# A minibinder on the helices of a MerR-type protein

The surface this binder covers is mostly helical, with hydrophobic side chains bordered by arginines and glutamates. It belongs to an HTH merR-type domain-containing protein, and the binder is a 70-residue chain with three helices.

Target sequence: MQAITIGEASRRTGWSPRMLRYLEQTGLVAPRRTNASYRRYGIRELNQLSALGELRRRFGVELSELTFALRLRRDPELRAAVETWLEGTSVPASDDVSPAWFEWEQRKHERLLAARDAA

Starting binder: MALTPAMIIAIAAVFAIFADEDGDDDDPDIRRFMRKLMRAARRRVYASRSPEYIEAFEEVYRAYRRRYLR

In silico complex, binder last:
């Protein structure tokens, strides 16, 4: 399939042109510039856009959550902190675990990350 | 609420769908992270008993296998 313009990508994927430019700015979707010097969306980019749209519609995932995922790709310290948090959540084996406790543990872990060089 | 089942699924999908262009597949730290993430996601998604989350997780896990377990 030939690469298409942002307007046509918008029609095919359901993303507004404004949102498509925003997704490019965040790095979630990086359309290539062709010899015509303007932005083009190929099959891979269109599939990525469709998948992102479904995640958002089906699960209410916000773009800030998706950009957090991009930070994880390029920030090994953040990845290590998330790994530790993921392993720590297996500690509660009883019914003591509640949504409030879970959120509290997340915030504590995030604060430790922010103070990493101090402690 | 930052690492809900939906957020974990979204993170895994971003890594499995978008990693092609950056070559992240070869980074051993990213491969280890993805393994731990998928294991934790599976546990949480199935504990949720949500058919919608389970279906989404299985699609993401299939993409993860194609990219990171080959």
């Amino acid at each position: 399939m030939q690469a298409i313009t942002i307007g046509e990508a918008s029609r095919r994927t359901g993303w507004s042109p404004r949102m498509l430019r925003y997704l490019e700015q965040t790095g979630l979707v990086a359309p290539r510039r062709t010899n015509a010097s303007y932005r083009r969306y190929g099959i891979r980019e269109l599939n990525q856009l469709s998948a992102l749209g479904e995640l958002r519609r089906r699960f209410g995932v916000e773009l800030s959550e998706l950009t957090f995922a991009l930070r994880l790709r390029r920030d090994p310290e953040l990845r290590a902190a998330v790994e530790t948090w993921l392993e720590g959540t297996s500690v509660p084996a009883s019914d003591d675990v509640s949504p409030a406790w879970f959120e509290w543990e997340q915030r504590k872990h995030e604060r430790l990350l922010a103070a990493r060089d101090a402690a | 609420m930052a690492l809900t089942p939906a957020m974990i699924i979204a993170i895994a999908a971003v890594f499995a769908i978008f990693a092609d262009e950056d070559g992240d597949d070869d980074d051993p730290d990213i491969r280890r992270f993805m393994r731990k993430l998928m294991r934790a996601a599976r546990r949480r998604v199935y504990a949720s008993r949500s058919p919608e989350y389970i279906e989404a997780f299985e699609e993401v896990y299939r993409a993860y296998r194609r990219r990171y377990l080959r």

Every structure and every effect on binding described here is a computational prediction, with nothing measured. Each variant makes substitutions in the best design so far, which at first is the starting binder.

## Helix 1 and the target's arginines

D22->R reverses a binder charge that forms a salt bridge with target R73. The variant is predicted to bind on par with the best design so far. R22 finds no lasting partner, so this bridge appears dispensable.

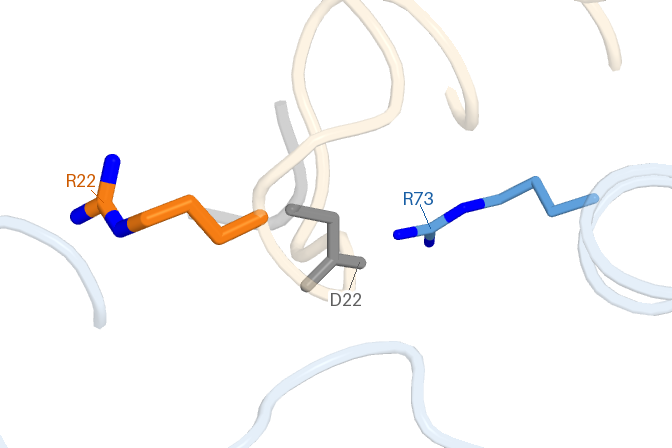
D22->R beside target R73, with the old side chain in gray, the new one in orange and the target's residues in blue. In every panel, a dashed line is a polar contact in that particular model; some don't hold up in repeat predictions, and the text doesn't count them.

V14->E + D20->E changes a valine resting on target A69 and an aspartate paired with target R44. The model says the pair weakens the interface. It cannot place this binder reliably, so there are no new contacts to read. Burying a charge at position 14 is a plausible cause, though the substitutions are not tested separately.

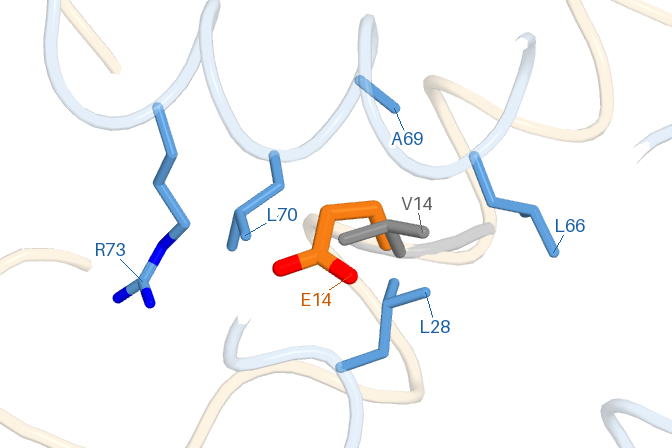
V14->E among target L28, L66, A69, L70 and R73.

## Around the rim

I30->Q puts an amide in helix 2, where isoleucine lies against target R79. Once it is introduced, the predicted interaction is about as strong as before. The binder shifts, Q30 hydrogen-bonds to the backbone of target R73, and binder D20 leaves target R44. Gains and losses may cancel.

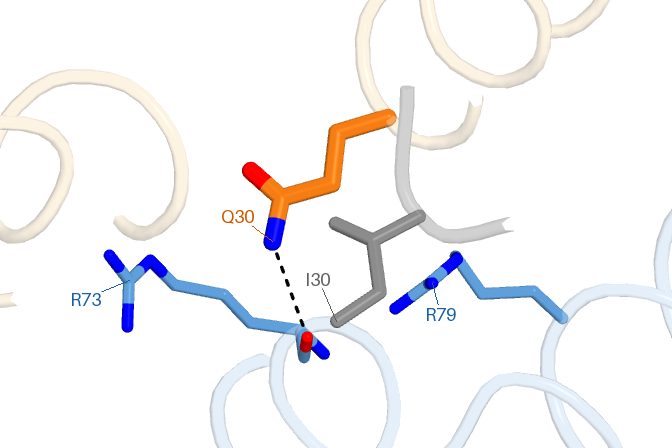
I30->Q with target R73 and R79.

I30->Q + E55->D repeats that substitution and shortens a helix 3 glutamate that bridges to target R58. Predicted affinity comes out even with the best design so far. Q30 makes the same backbone bond, while D55 loses the bridge, which evidently contributes little.

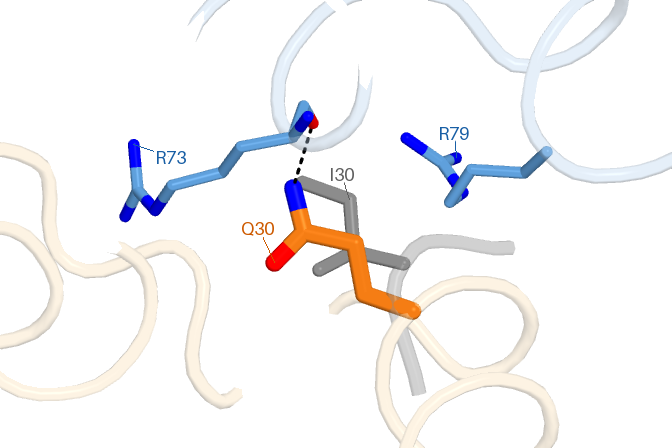
I30->Q in the double variant, with target R73 and R79.

I30->F replaces the isoleucine on target R79 with an aromatic ring. The modelled complex is likely looser, and its arrangement is uncertain. Since glutamine is tolerated here, the ring's rigid bulk may be the difficulty.

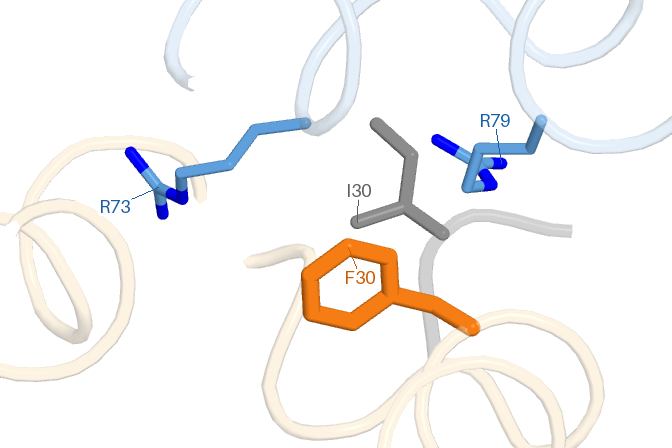
I30->F near target R73 and R79.

E55->S removes the charge paired with target R58. This variant should bind about as well as the best design so far, according to the prediction. Serine hydrogen-bonds to the same arginine, again suggesting that the salt bridge is optional.

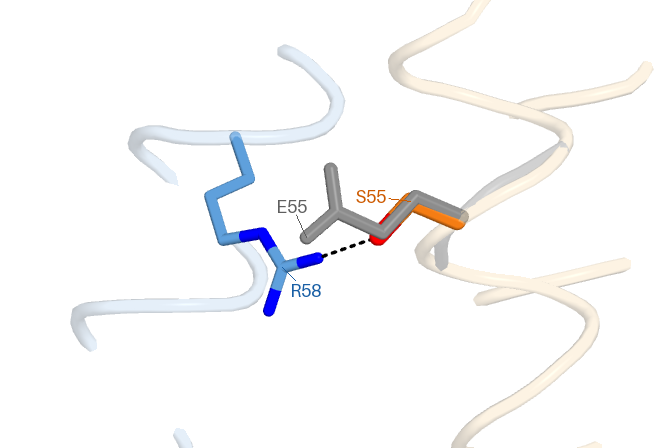
E55->S beside target R58, with the old binder laid onto the new pose.

R43->E reverses a helix 2 charge that only grazes target L86 and S90. The model says the interface holds about as well. E43 has no persistent target contact, as suits a peripheral position.

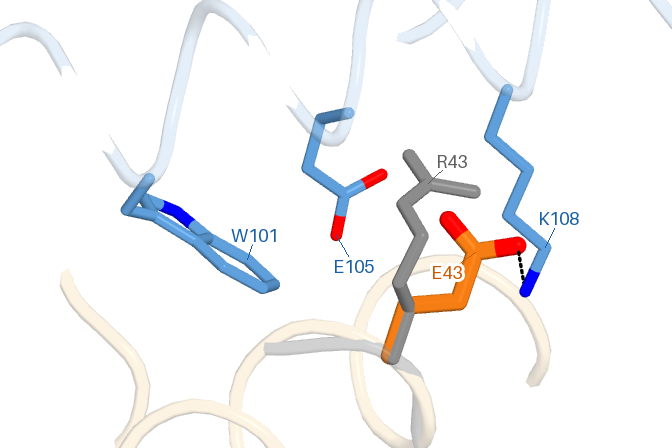
R43->E with target W101, E105 and K108.

E21->N + D24->P alters a glutamate that brushes target A30 and a loop aspartate bridged to target R73. With both introduced, the computed interaction keeps roughly its strength. Neither new residue engages the target, and binder D22 may suffice to pair with that arginine. No substitution has been carried forward to this point.

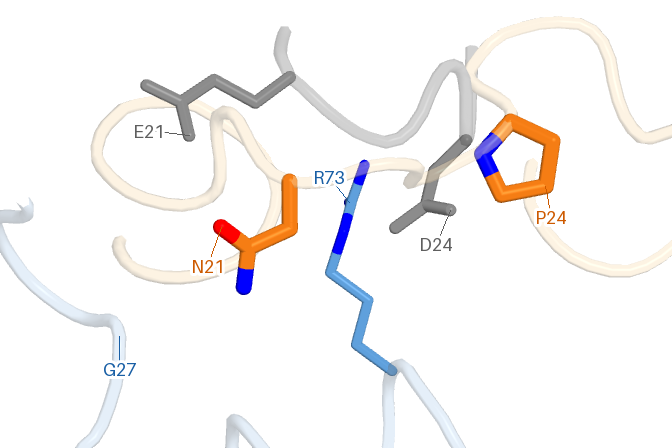
E21->N + D24->P with target G27 and R73.

## The face of helix 1 and the N-terminus

F18->Y adds a hydroxyl to a ring lying on target Q48 and L52. Predicted affinity comes out ahead of the best design so far, and Y18 is kept. It hydrogen-bonds to the backbone of target L28 and sits against target L28, Q48 and R73. The binder shifts, bringing its I17 onto target A51 and its E21 to target R44 and Q48. Tyrosine probably suits this spot because it preserves aromatic packing while satisfying a polar group in a loop.

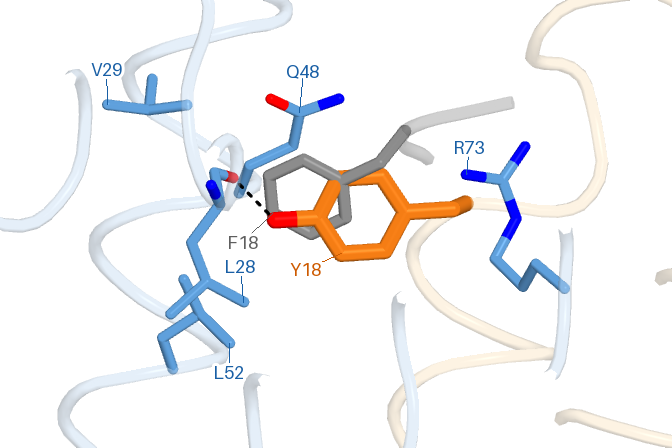
F18->Y among target L28, V29, Q48, L52 and R73.

A2->L + I8->L changes an alanine with no regular partner and an isoleucine touching target L86. The complex is predicted to be tighter, and both leucines are carried forward. L2 still has no stable contact and L8 still meets target L86, while binder R32 and K36 gain contacts with target E83 and E87, respectively. These contacts do not reveal which substitution matters.

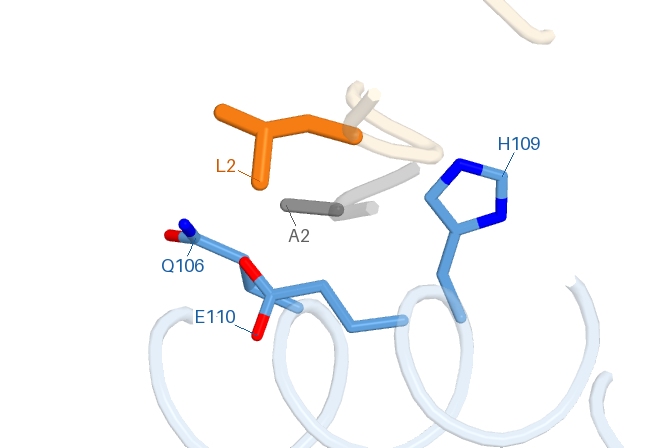
A2->L with target Q106, H109 and E110.

M1->Y + L8->K replaces a methionine that skims target E65 and the leucine on target L86. The variant is predicted to show weaker binding than the best design so far, and is dropped. Y1 reaches target W85 and Q106, but K8 hardly meets target L86, and binder A40 loses that leucine too. A charge beside this hydrophobic spot may outweigh the tyrosine's contacts, although neither substitution is isolated.

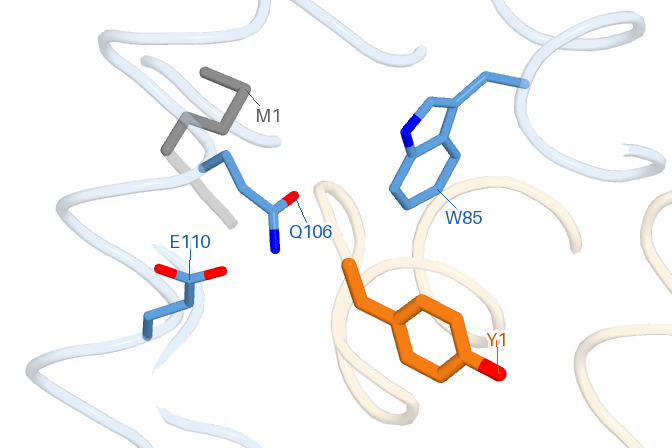
M1->Y with target W85, Q106 and E110.

## The flanking salt bridges

R32->D + E59->R reverses binder charges paired with target E83 and R58, respectively. The model says the interface is about as strong, and neither is kept. D32 now faces a like charge. So does R59, but it also bridges to target E54, while binder E55 picks up target R58. The new pairings plausibly offset the repulsion.

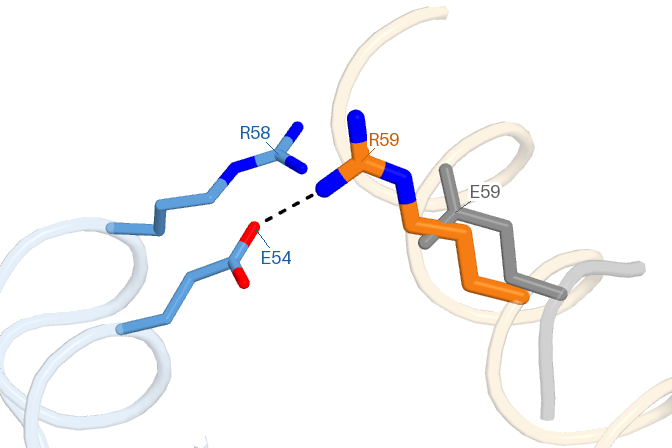
E59->R with target E54 and R58.

D20->F exchanges the aspartate bridged to target R44 for a hydrophobic ring. Once it is introduced, the predicted interaction weakens, so D20 stays. F20 settles on target L70 and R73, and the binder moves, losing contacts from its I9, A13 and F15 while forming others. The ring may draw helix 1 out of a more favorable seat.

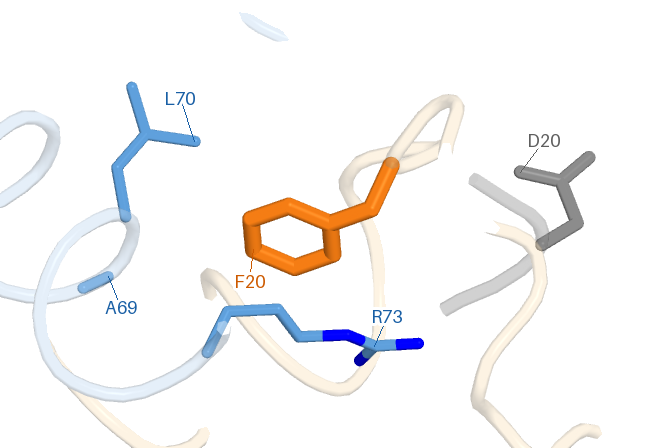
D20->F with target A69, L70 and R73.

## Helices 1 and 3 around target F59

A10->V enlarges a side chain that scarcely reaches target L55 and V61. Its computed affinity beats the best design so far, and V10 is retained. Valine nestles against target L55, F59 and V61, probably filling hydrophobic space that alanine leaves open.

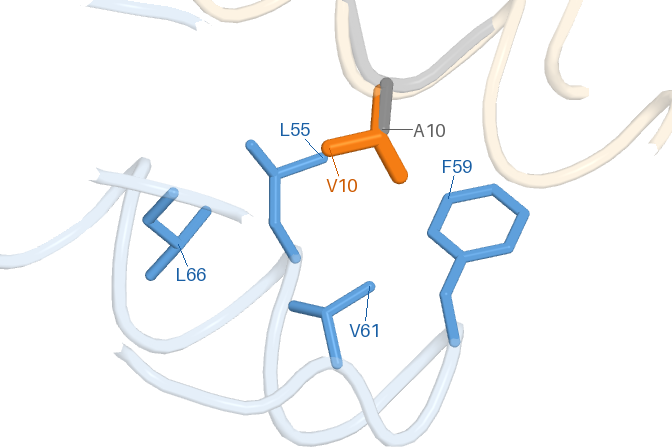
A10->V among target L55, F59, V61 and L66.

A16->D + E58->D changes two binder residues without sustained target contacts. The modelled complex is likely tighter, and both are kept. Neither aspartate holds on to the target. At target R73, binder D22 gains packing while binder Y18 loses a backbone hydrogen bond. The contacts leave this gain unexplained.

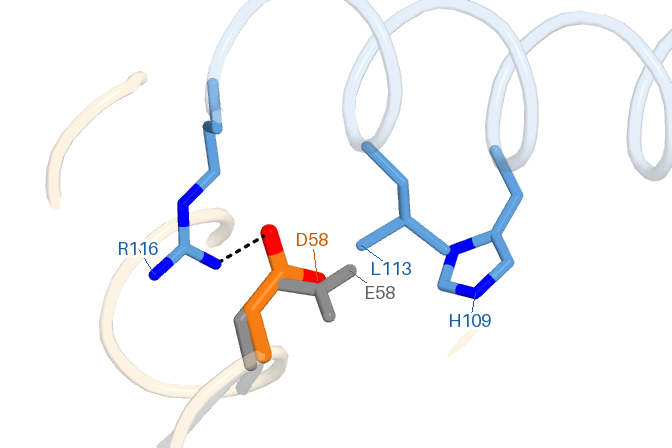
E58->D with target H109, L113 and R116.

A56->W puts the largest side chain where alanine meets target F59. The variant's predicted binding is weaker than that of the best design so far, and it is set aside. W56 contacts target R58 as well as F59, but its bulk may hinder a close fit of helix 3.

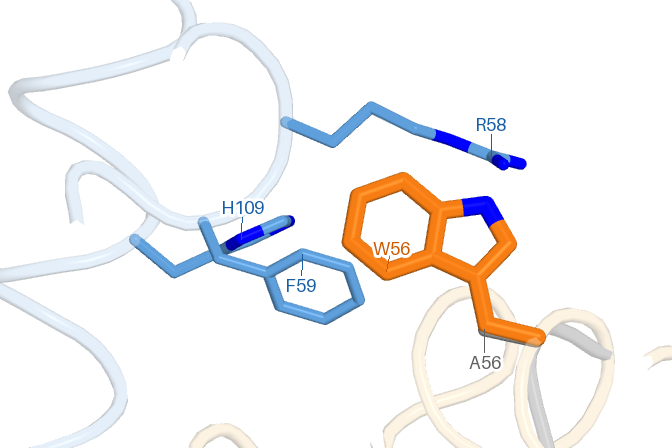
A56->W with target R58, F59 and H109.

## The target surface from L72 to E83

D22->H + F33->D changes an aspartate now bridged to target R73 and R74, and a helix 2 ring seated among target L72, R79, V82 and E83. The model says the pair greatly weakens the interface, and it is not kept. H22 hydrogen-bonds to target R73. D33 bridges to target R79, but gives up most of the ring's packing and lies near the negative target E83. Binder I30, R32 and K36 also lose contacts. The earlier tolerance of D22->R points toward F33->D as the main cause, though that test used a different background.

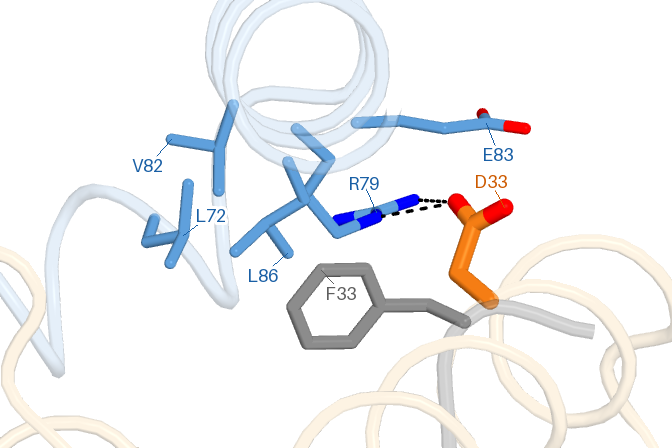
F33->D among target L72, R79, V82, E83 and L86.

## The whole interface

The best design overall carries A2->L + I8->L + A10->V + A16->D + F18->Y + E58->D. Its predicted binding is far better than that of the starting binder, and its interface is modelled with confidence.

Final binder: MLLTPAMLIVIAAVFDIYADEDGDDDDPDIRRFMRKLMRAARRRVYASRSPEYIEAFDEVYRAYRRRYLR

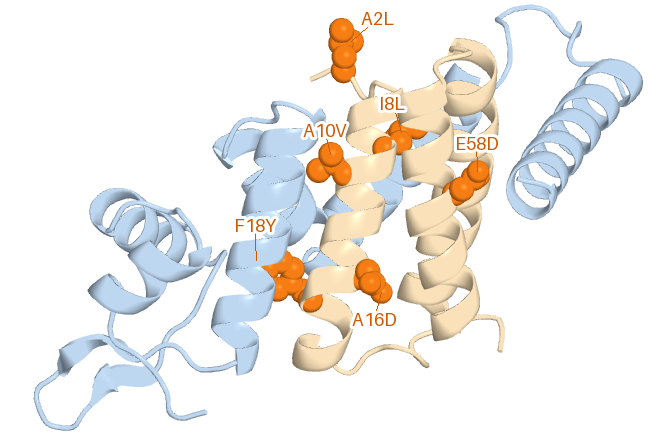
The final complex, with the target pale blue, the binder pale orange and side chains that differ from the start as orange spheres.

The predictions favor a hydrophobic face on helix 1, with binder V10 on target F59 and V61, binder I11 and F15 on target L72, and binder V14 on target A69 and L70. The clearest preferences, each isolated by a single substitution, are valine over alanine at binder position 10 and a hydrogen-bonding tyrosine at 18. On the other helices, the favored binder has an aromatic ring at 33, a moderately sized side chain at 30 and a small one at 56.

Around this core, binder acids meet target R73 and R74, and binder bases meet target E83 and E87, though several salt bridges can be lost or exchanged at little predicted cost. The predictions argue against bulky rings at binder positions 20, 30 and 56. Less certainly, because the evidence comes from paired substitutions, they also disfavor charges at the hydrophobic binder positions 8, 14 and 33.